Antibody changes at the surface of a bacterial ABM domain-containing protein

The target, a bacterial ABM domain-containing protein: MSKVSMVGKITCKDGQGDAMEAVFADMVAACKDESGLEIYSYHRGDNNTYWFFALMTNQEAMKGHGQNDAMKQAMAAFGSVMAAPPEMHVTTPVVANGFDC

The starting antibody Fv: VH: QVQLQQSGPRLVRPSQTLSLTCAISGDSISGFLIYWNWIRQSPSRGLEWLGYTEPRLWGSNDYAVSVKSRITVNPDTSRNQFTLQLNSVTPEDTALYYCARGMFMGPFEYWGQGTLVTVSS VL: QSALTQPASVSGSPGQSITISCTGTSSDDKYIDFVSWYQQHPDKAPKVLLYYGDIRASGVSSRFSGSKSGNTASLTISGLQAEDQADYHCSSFRIATRVVFGGGTKLTVL

Predicted complex (target, then binder):
């Protein structure tokens, strides 16, 4: 069965980039023990945007990620720095170097 | 033109289960990252969030601590609706009950019309 | 006791500005980081005005604005009009998906 991924965009309020990146660091730390979360990365884009990629072993790992209370607690800090709700998409990896699909 | 239409009994006796239904039109209960909520309002407590179901992505439910031991929120994807069940009610559960739709980490932008439920003998 | 405290009532005259506060009940309270504001007229469901503290919902007049200072979020209504007479509720997320509301504020337009 193929792995499951998620890609998304998070838009930051003007001048809040450092605070936004601190929230990302806390979220990544909160997820370090999720065995089915194989890759979890946040990337700085242009115009106050941030982009993320998550790679999960399967759909069950995806559900477990969404139910992680420590991650949900870390996400509470987004309220002062986000300019809009996140845009997120569930995807299926089709070809890659660096990880197995 | 998302619309939420509520139904259910308006009088419930103490110790019984309060059950309400919220029917969804103009949208799907299985929409991506959409949270389907129950909220109640009384003169003494104001607005009080009770819980949600998110049936699509994470398949998760969560509830306010104050009612967690007595509440269930269930999706019904075949009928495009969701329900509130609140067990062992007392007169303190008398309130105007709303269903509401919110996106993940977003405000409640769509509300049902409200159902006034009285709990008394 | 609500985690968010609002004044029970405020009043103002047409044309004035008024401010409604929403204060976290603990010195370390992070509820204020993620505030939404709702307007509720009698016998109507609440309607969202602002979210994320200061972002106006679609179609909401620029007379409504939000701010935060320390442990307090504020809703300001400028150019007060008779139809602004309503109840106003603040809300916030506790752990991204759990919501708490303030006690509500009745605004009277004199």
């Amino acid at each position: 069965m193929s792995k499951v991924s998620m890609v998304g965009k998070i838009t930051c309020k003007d001048g809040q980039g450092d605070a936004m990146e601190a929230v990302f660091a806390d979220m990544v730390a909160a997820c370090k023990d999720e065995s089915g979360l194989e890759i979890y990365s946040y990337h700085r884009g242009d115009n106050n945007t941030y982009w993320f990629f998550a790679l999960m072993t399967n759909q069950e790992a995806m559900k477990g990620h969404g139910q992680n209370d420590a991650m949900k607690q870390a996400m509470a800090a987004f309220g002062s720095v986000m300019a809009a709700p996140p845009e997120m998409h569930v995807t299926t990896p089709v070809v890659a170097n660096g990880f197995d699909c | 033109q998302v619309q939420l239409q509520q139904s259910g009994p308006r009088l419930v006796r103490p110790s019984q289960t309060l059950s309400l239904t919220c029917a969804i039109s103009g949208d799907s209960i299985s929409g991506f990252l959409i949270y389907w909520n129950w909220i109640r309002q009384s003169p003494s407590r104001g607005l009080e969030w009770l819980g949600y179901t998110e049936p699509r992505l994470w398949g998760s439910n969560d509830y306010a601590v104050s009612v967690k031991s007595r509440i269930t929120v269930n999706p019904d994807t075949s009928r495009n609706q969701f329900t509130l069940q609140l067990n062992s009610v007392t007169p303190e559960d008398t309130a105007l009950y709303y269903c509401a739709r919110g996106m993940f980490m977003g405000p409640f932008e769509y509300w049902g019309q409200g159902t006034l439920v009285t709990v008394s003998s | 006791q609500s985690a968010l405290t609002q004044p029970a009532s405020v009043s103002g005259s047409p044309g004035q500005s008024i401010t409604i506060s929403c204060t976290g009940t603990s010195s370390d309270d992070k509820y204020i980081d993620f505030v939404s504001w709702y307007q509720q007229h009698p016998d109507k469901a609440p309607k969202v005005l602002l979210y994320y503290g200061d972002i106006r919902a679609s179609g909401v007049s620029s007379r409504f604005s939000g701010s935060k200072s320390g442990n307090t979020a504020s809703l300001t209504i400028s150019g007060l009009q008779a139809e602004d007479q309503a109840d106003y509720h603040c809300s916030s997320f506790r752990i991204a998906t759990r919501v708490v509301f303030g006690g509500g504020t009745k605004l009277t337009v004199l």

The site spans helices, a loop and a strand edge, and is rich in methionine. At the start, heavy Phe32 and Leu33 lie near target Met88, and heavy Leu57 meets target Met6 and Met62. Heavy Phe104 and Met105 cover a nonpolar patch around target Met75 and Pro86, while the light chain meets the helix and loop running from target Lys72 to Pro85. Numbering is sequential along each chain and follows no antibody scheme. All structures and binding outcomes here are computed, not measured.

The first mutant combines heavy Phe32Asp and Trp58Tyr, and predicted binding is improved over the starting design. In CDR-H1, the phenylalanine rests against target Met88, His89 and Val90, whereas aspartate concentrates on His89 and hydrogen-bonds to it. In CDR-H2, tyrosine gives up the tryptophan's contacts with target Gly66 and Gln67 and only grazes Lys63. A polar partner may suit the histidine, but neither change is tested alone. Both carry forward into the baseline, the best design so far.

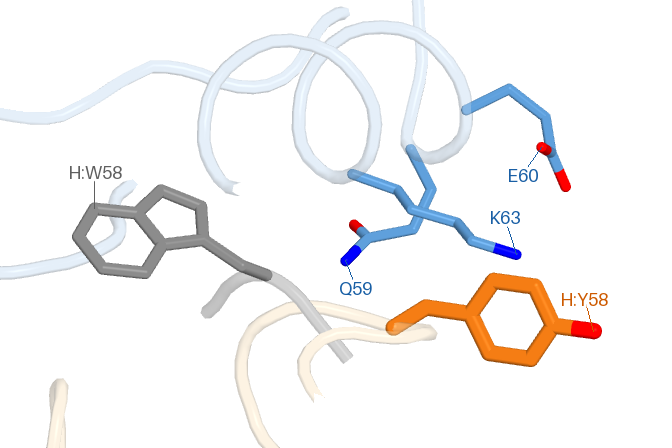
Heavy Trp58Tyr near target Gln59, Glu60 and Lys63, with the old binder overlaid on the new pose, the old side chain gray, the new one orange and target residues blue. Here and below, any dashes link polar atoms that lie close in one sampled model; only those that persist from model to model count as bonds in the text.

Heavy Leu33Phe with light Val99Ile leaves predicted binding essentially unchanged. The CDR-H1 leucine touches target Met88, and the larger ring also reaches Met6, His89 and Val90. Light position 99 makes no lasting contact in either form. Elsewhere, heavy Met105 loses target Pro86 and light Asp33 loses a hydrogen bond, which may offset the added coverage. Neither change is kept.

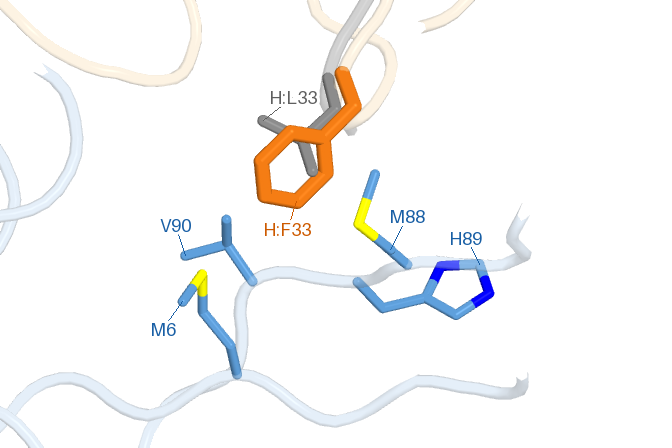
Heavy Leu33Phe with target Met6, Met88, His89 and Val90.

Light Tyr31Arg is neither favored nor disfavored by the calculation. The CDR-L1 tyrosine leans on target Ala76, while arginine finds no stable partner. That small contact appears dispensable, and the baseline stands.

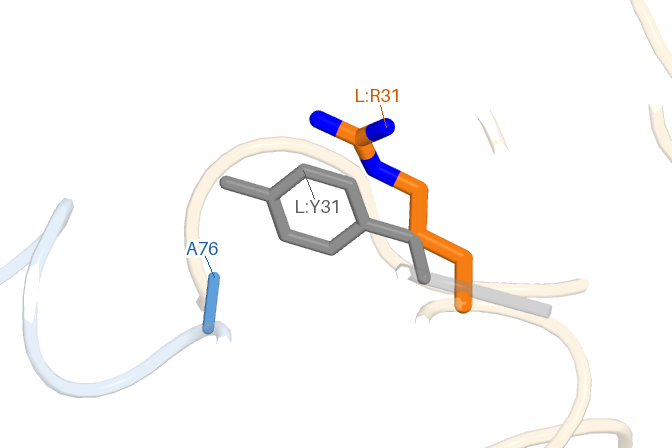
Light Tyr31Arg beside target Ala76.

With heavy Phe104Val, predicted affinity decreases. The CDR-H3 ring sits against target Met75, Pro86 and Met88, but valine only skims Pro85, Pro86 and Met88, and neighboring heavy Met105 loses target Pro86. Valine is still hydrophobic, so this patch probably needs the reach and broad face of the ring as well. Phenylalanine stays.

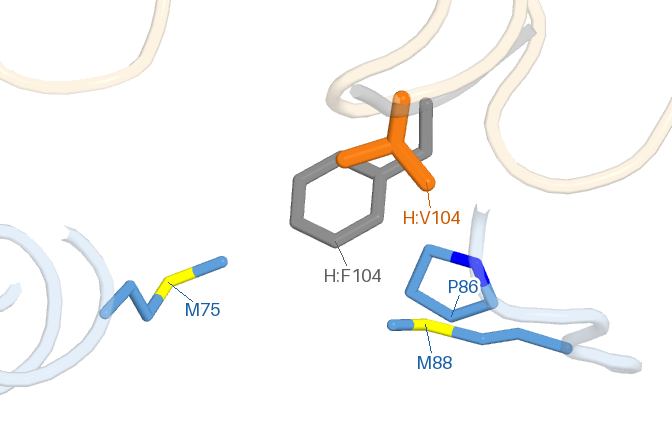
Heavy Phe104Val with target Met75, Pro86 and Met88.

With light Asp33Gly, predicted affinity increases. The CDR-L1 aspartate presses against target Gly79 and Ser80 and hydrogen-bonds to the Ser80 backbone, while glycine just brushes Gly79. A carboxylate held so close to the end of a helix may cost more in crowding and lost hydration than its hydrogen bond repays. This mutant becomes the baseline.

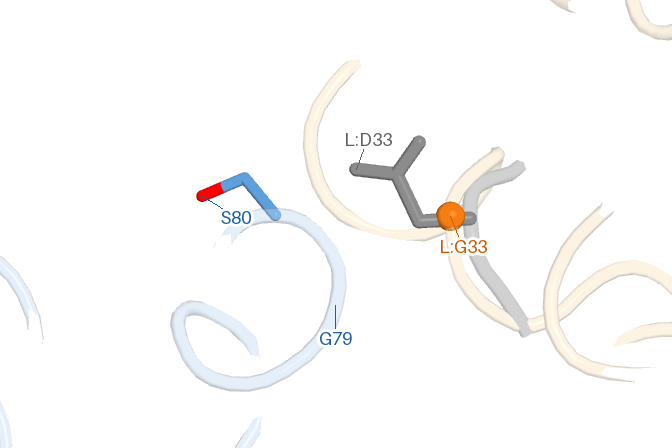
Light Asp33Gly beside target Gly79 and Ser80.

Heavy Met105Trp is disfavored by the calculation. The CDR-H3 methionine fits among target Met75, Phe78, Met82 and Pro86, of which tryptophan retains only Met75. Heavy Phe104 also loses target Pro86, and a salt bridge gained between light Asp54 and target Lys13 does not compensate. The rigid indole seems unable to follow a surface that a flexible chain can, and the change is dropped.

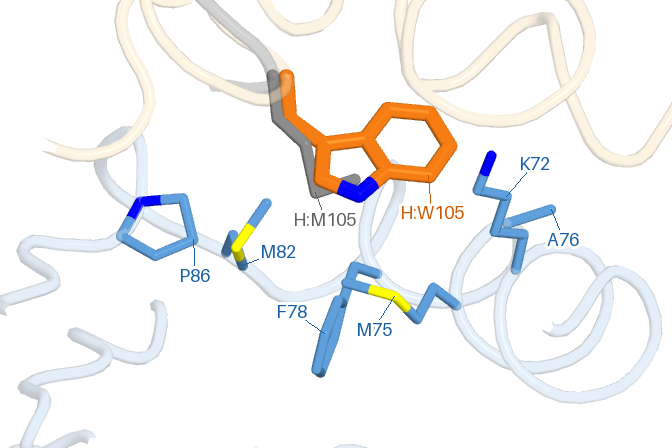
Heavy Met105Trp among target Lys72, Met75, Ala76, Phe78, Met82 and Pro86.

Heavy Tyr58Gln makes no clear difference to predicted binding. Tyrosine has only a glancing contact with target Lys63, and glutamine is similarly loose against Gln59 and Lys63. Heavy Met105 loses target Phe78 without evident cost. The aromatic ring seems to contribute little in this baseline, though it remains in place.

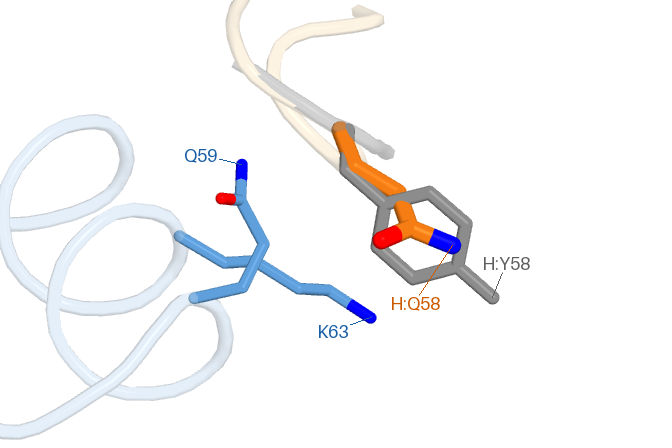
Heavy Tyr58Gln near target Gln59 and Lys63.

Light Gly33Glu sharply reduces predicted binding. Glutamate puts a side chain back against target Gly79 and Ser80, while heavy Met105 loses target Pro86 and light Tyr52 loses target Ala84. Together with the aspartate result, this suggests that an acidic side chain here disturbs the fit of nearby loops, whether through size or charge. Glycine is retained.

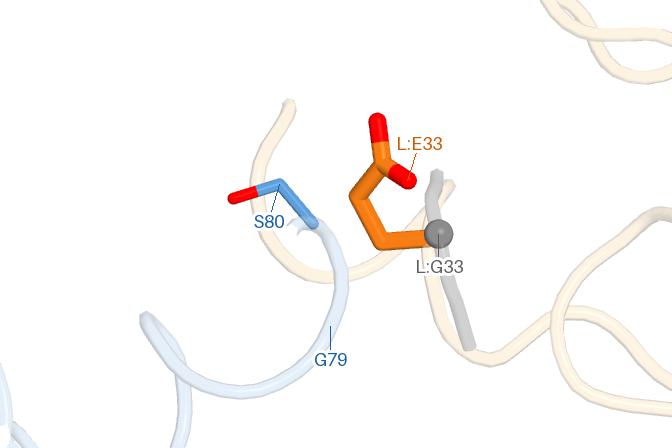
Light Gly33Glu beside target Gly79 and Ser80.

For heavy Asp32Gln with light Ala96Ile, predicted affinity holds about level. In the current baseline the aspartate touches target His89 and hydrogen-bonds to the Val90 backbone. Glutamine does both and adds contact with Val90, so the negative charge appears unnecessary. In CDR-L3, isoleucine keeps alanine's contact with target Lys72 but loses Met75. The pair is not carried forward.

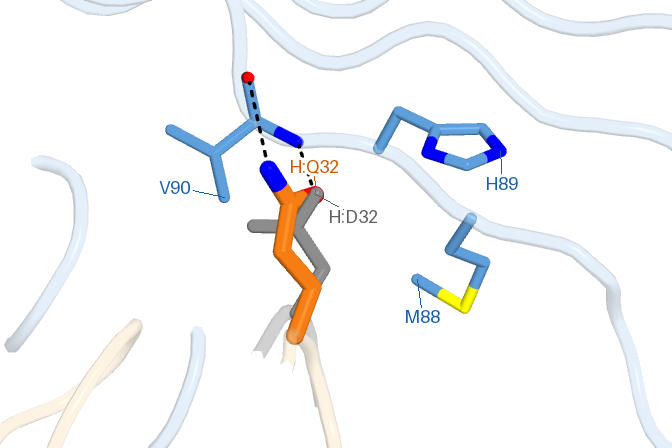
Heavy Asp32Gln with target Met88, His89 and Val90.

The mutant carrying heavy Asp32Asn, heavy Gly59Ile and light Tyr31Arg is expected to bind about as well as the baseline. Asparagine exchanges the hydrogen bond to target Val90 for bonds to His89 and the Met88 backbone. Isoleucine reaches target Gln59, where glycine only grazes Lys63, and arginine this time keeps the contact with target Ala76. The strand edge seems to accept several polar arrangements. None of the changes is adopted.

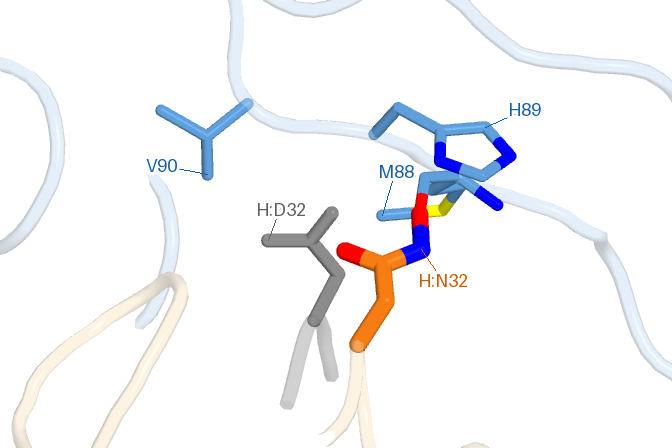
Heavy Asp32Asn with target Met88, His89 and Val90.

Heavy Phe104Tyr, light Tyr31His and light Tyr52Val together are strongly disfavored by the calculation. The new heavy tyrosine keeps target Met75 and Met88 but loses Pro86, and histidine leaves target Ala76 for a faint contact with Ser80. In CDR-L2, valine holds target Ala84 and Pro85 but falls short of Met82, which heavy Met105 also loses. A hydroxyl in the nonpolar patch and a missing ring over the loop are both plausible costs, but they cannot be separated. The baseline stands.

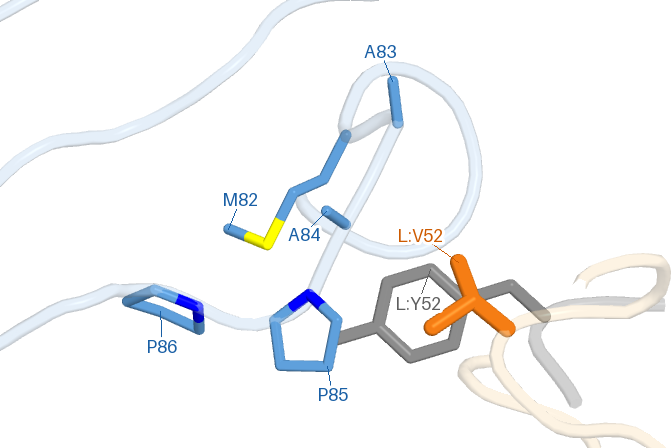
Light Tyr52Val along target Met82, Ala83, Ala84, Pro85 and Pro86.

Predicted binding is effectively unchanged by heavy Ser60Thr. The CDR-H2 serine hardly reaches target Gln67, and threonine makes firmer contact with it. One extra methyl group apparently buries too little surface to matter, and the change is not kept.

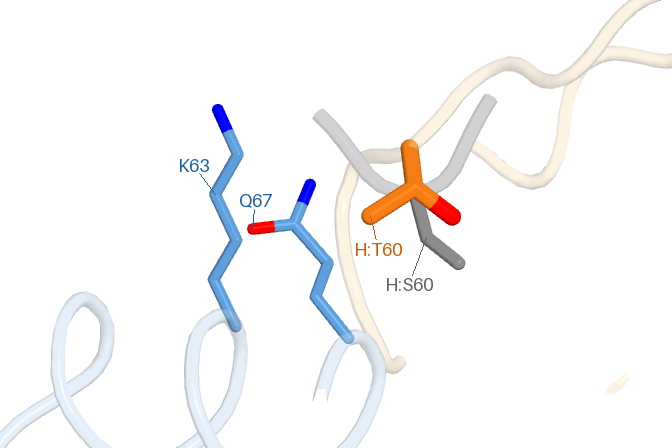
Heavy Ser60Thr near target Lys63 and Gln67.

Heavy Arg56Gly with light Gly33Asn is expected to hurt binding. Removing the CDR-H2 arginine removes its contact with target Val90, and heavy Asp32 loses its hydrogen bond to that residue. Asparagine lies against target Gly79 and Ser80, much as the acidic residues do. Lost support at the strand or renewed crowding at the helix could be responsible, and both changes are discarded.

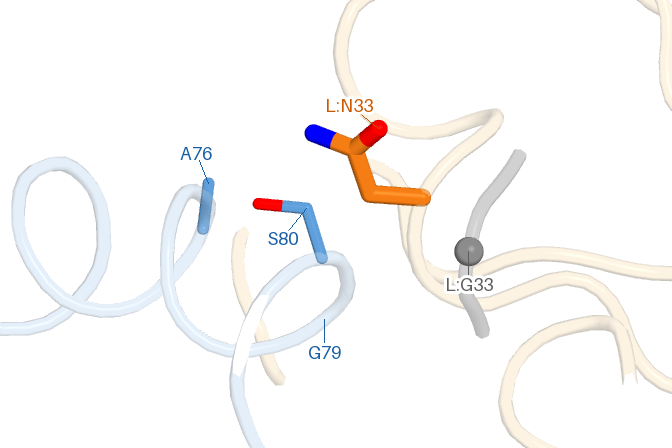
Light Gly33Asn near target Ala76, Gly79 and Ser80.

Combining heavy Asp32Ser and Met105Leu leaves predicted affinity about where it is. Serine loses the hydrogen bond to target Val90 and only skims Met88 and His89. Leucine keeps target Met82 and Pro86 but gives up Met75 and Phe78. Gains elsewhere may balance this, since light Tyr52 reaches target Ala83 and light Asp54 forms a salt bridge with target Lys13. The baseline is retained.

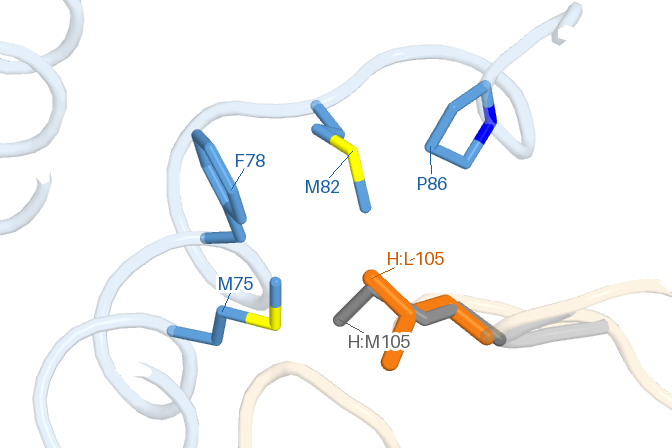
Heavy Met105Leu among target Met75, Phe78, Met82 and Pro86.

Heavy Asp32Pro, light Gly33Asn and light Phe34Asn together reduce predicted binding. Proline makes no lasting contact with the target strand. Light Asn33 forms a backbone-to-backbone hydrogen bond with target Ser80, and light Asn34 bonds to the backbone of target Ala76, replacing a ring that covers Ala76, Phe78 and Gly79. The new polar contacts may be a poor exchange for that cover, although no single change can be blamed. All are dropped.

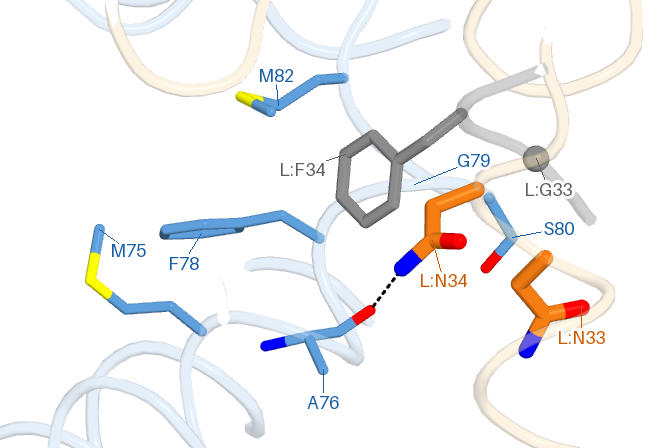
Light Phe34Asn and Gly33Asn with target Met75, Ala76, Phe78, Gly79, Ser80 and Met82.

Heavy Ser60Leu is favored by the calculation. Where serine just brushes target Gln67, leucine settles against both Gly66 and Gln67. A glycine leaves the helix surface open, and leucine is probably long enough to cover it where serine and threonine are not. The change enters the baseline.

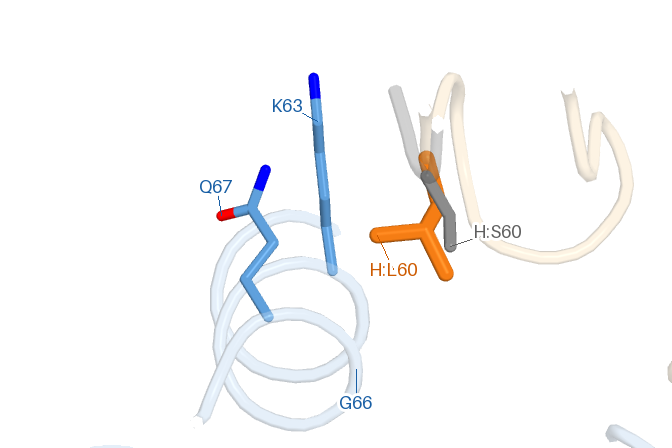
Heavy Ser60Leu near target Lys63, Gly66 and Gln67.

With heavy Leu33Phe, heavy Leu57Ala and light Ile55Val, predicted affinity increases. Phenylalanine extends the leucine's contact with target Met88 to Met6, Met62, His89 and Val90. Heavy Ala57 gives up target Met62 and makes a backbone hydrogen bond to Gln59, while light position 55 grazes target Ala83 in either form. The same phenylalanine brings no gain in the earlier mutant that retains heavy Leu57, so shrinking that residue may make room for the ring. This remains an inference, because the baseline and accompanying changes also differ. All three are kept.

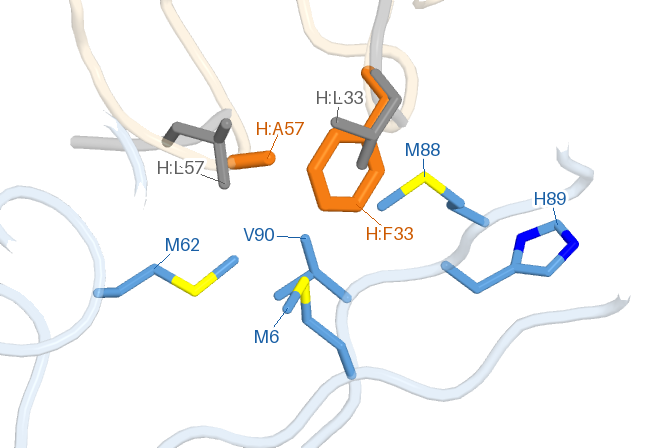
Heavy Leu33Phe and Leu57Ala with target Met6, Met62, Met88, His89 and Val90.

This last mutant is the best design overall, with predicted binding greatly improved over the start and a confidently modelled interface. It carries heavy Phe32Asp, Leu33Phe, Leu57Ala, Trp58Tyr and Ser60Leu, plus light Asp33Gly and Ile55Val.

The final design: VH: QVQLQQSGPRLVRPSQTLSLTCAISGDSISGDFIYWNWIRQSPSRGLEWLGYTEPRAYGLNDYAVSVKSRITVNPDTSRNQFTLQLNSVTPEDTALYYCARGMFMGPFEYWGQGTLVTVSS VL: QSALTQPASVSGSPGQSITISCTGTSSDDKYIGFVSWYQQHPDKAPKVLLYYGDVRASGVSSRFSGSKSGNTASLTISGLQAEDQADYHCSSFRIATRVVFGGGTKLTVL

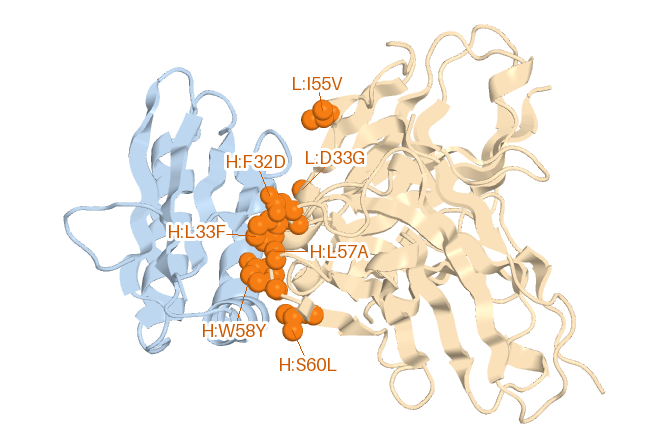
The whole final complex, with the target pale blue, the binder pale orange and side chains that differ from the start as orange spheres.

The predictions favor a binder that covers this target's methionine-rich surface with closely fitted nonpolar side chains. At the center, they favor phenylalanine at heavy 104 and a flexible chain such as methionine at heavy 105, with leucine tolerated there in one combination. The rings of light Phe34 and Tyr52 cover the adjoining helix and loop and appear worth keeping, though that evidence comes from combined changes. On the other side, the calculation favors leucine at heavy 60 over target Gly66 and Gln67, and phenylalanine at heavy 33 in the company of alanine at heavy 57. Heavy 32 accepts several polar side chains beside target His89, while light 33 does best as glycine.

The predictions argue against shrinking heavy 104, putting tryptophan at heavy 105, or pressing a side chain from light 33, especially an acidic one, against target Gly79 and Ser80. At that spot, leaving room is favored over adding contacts.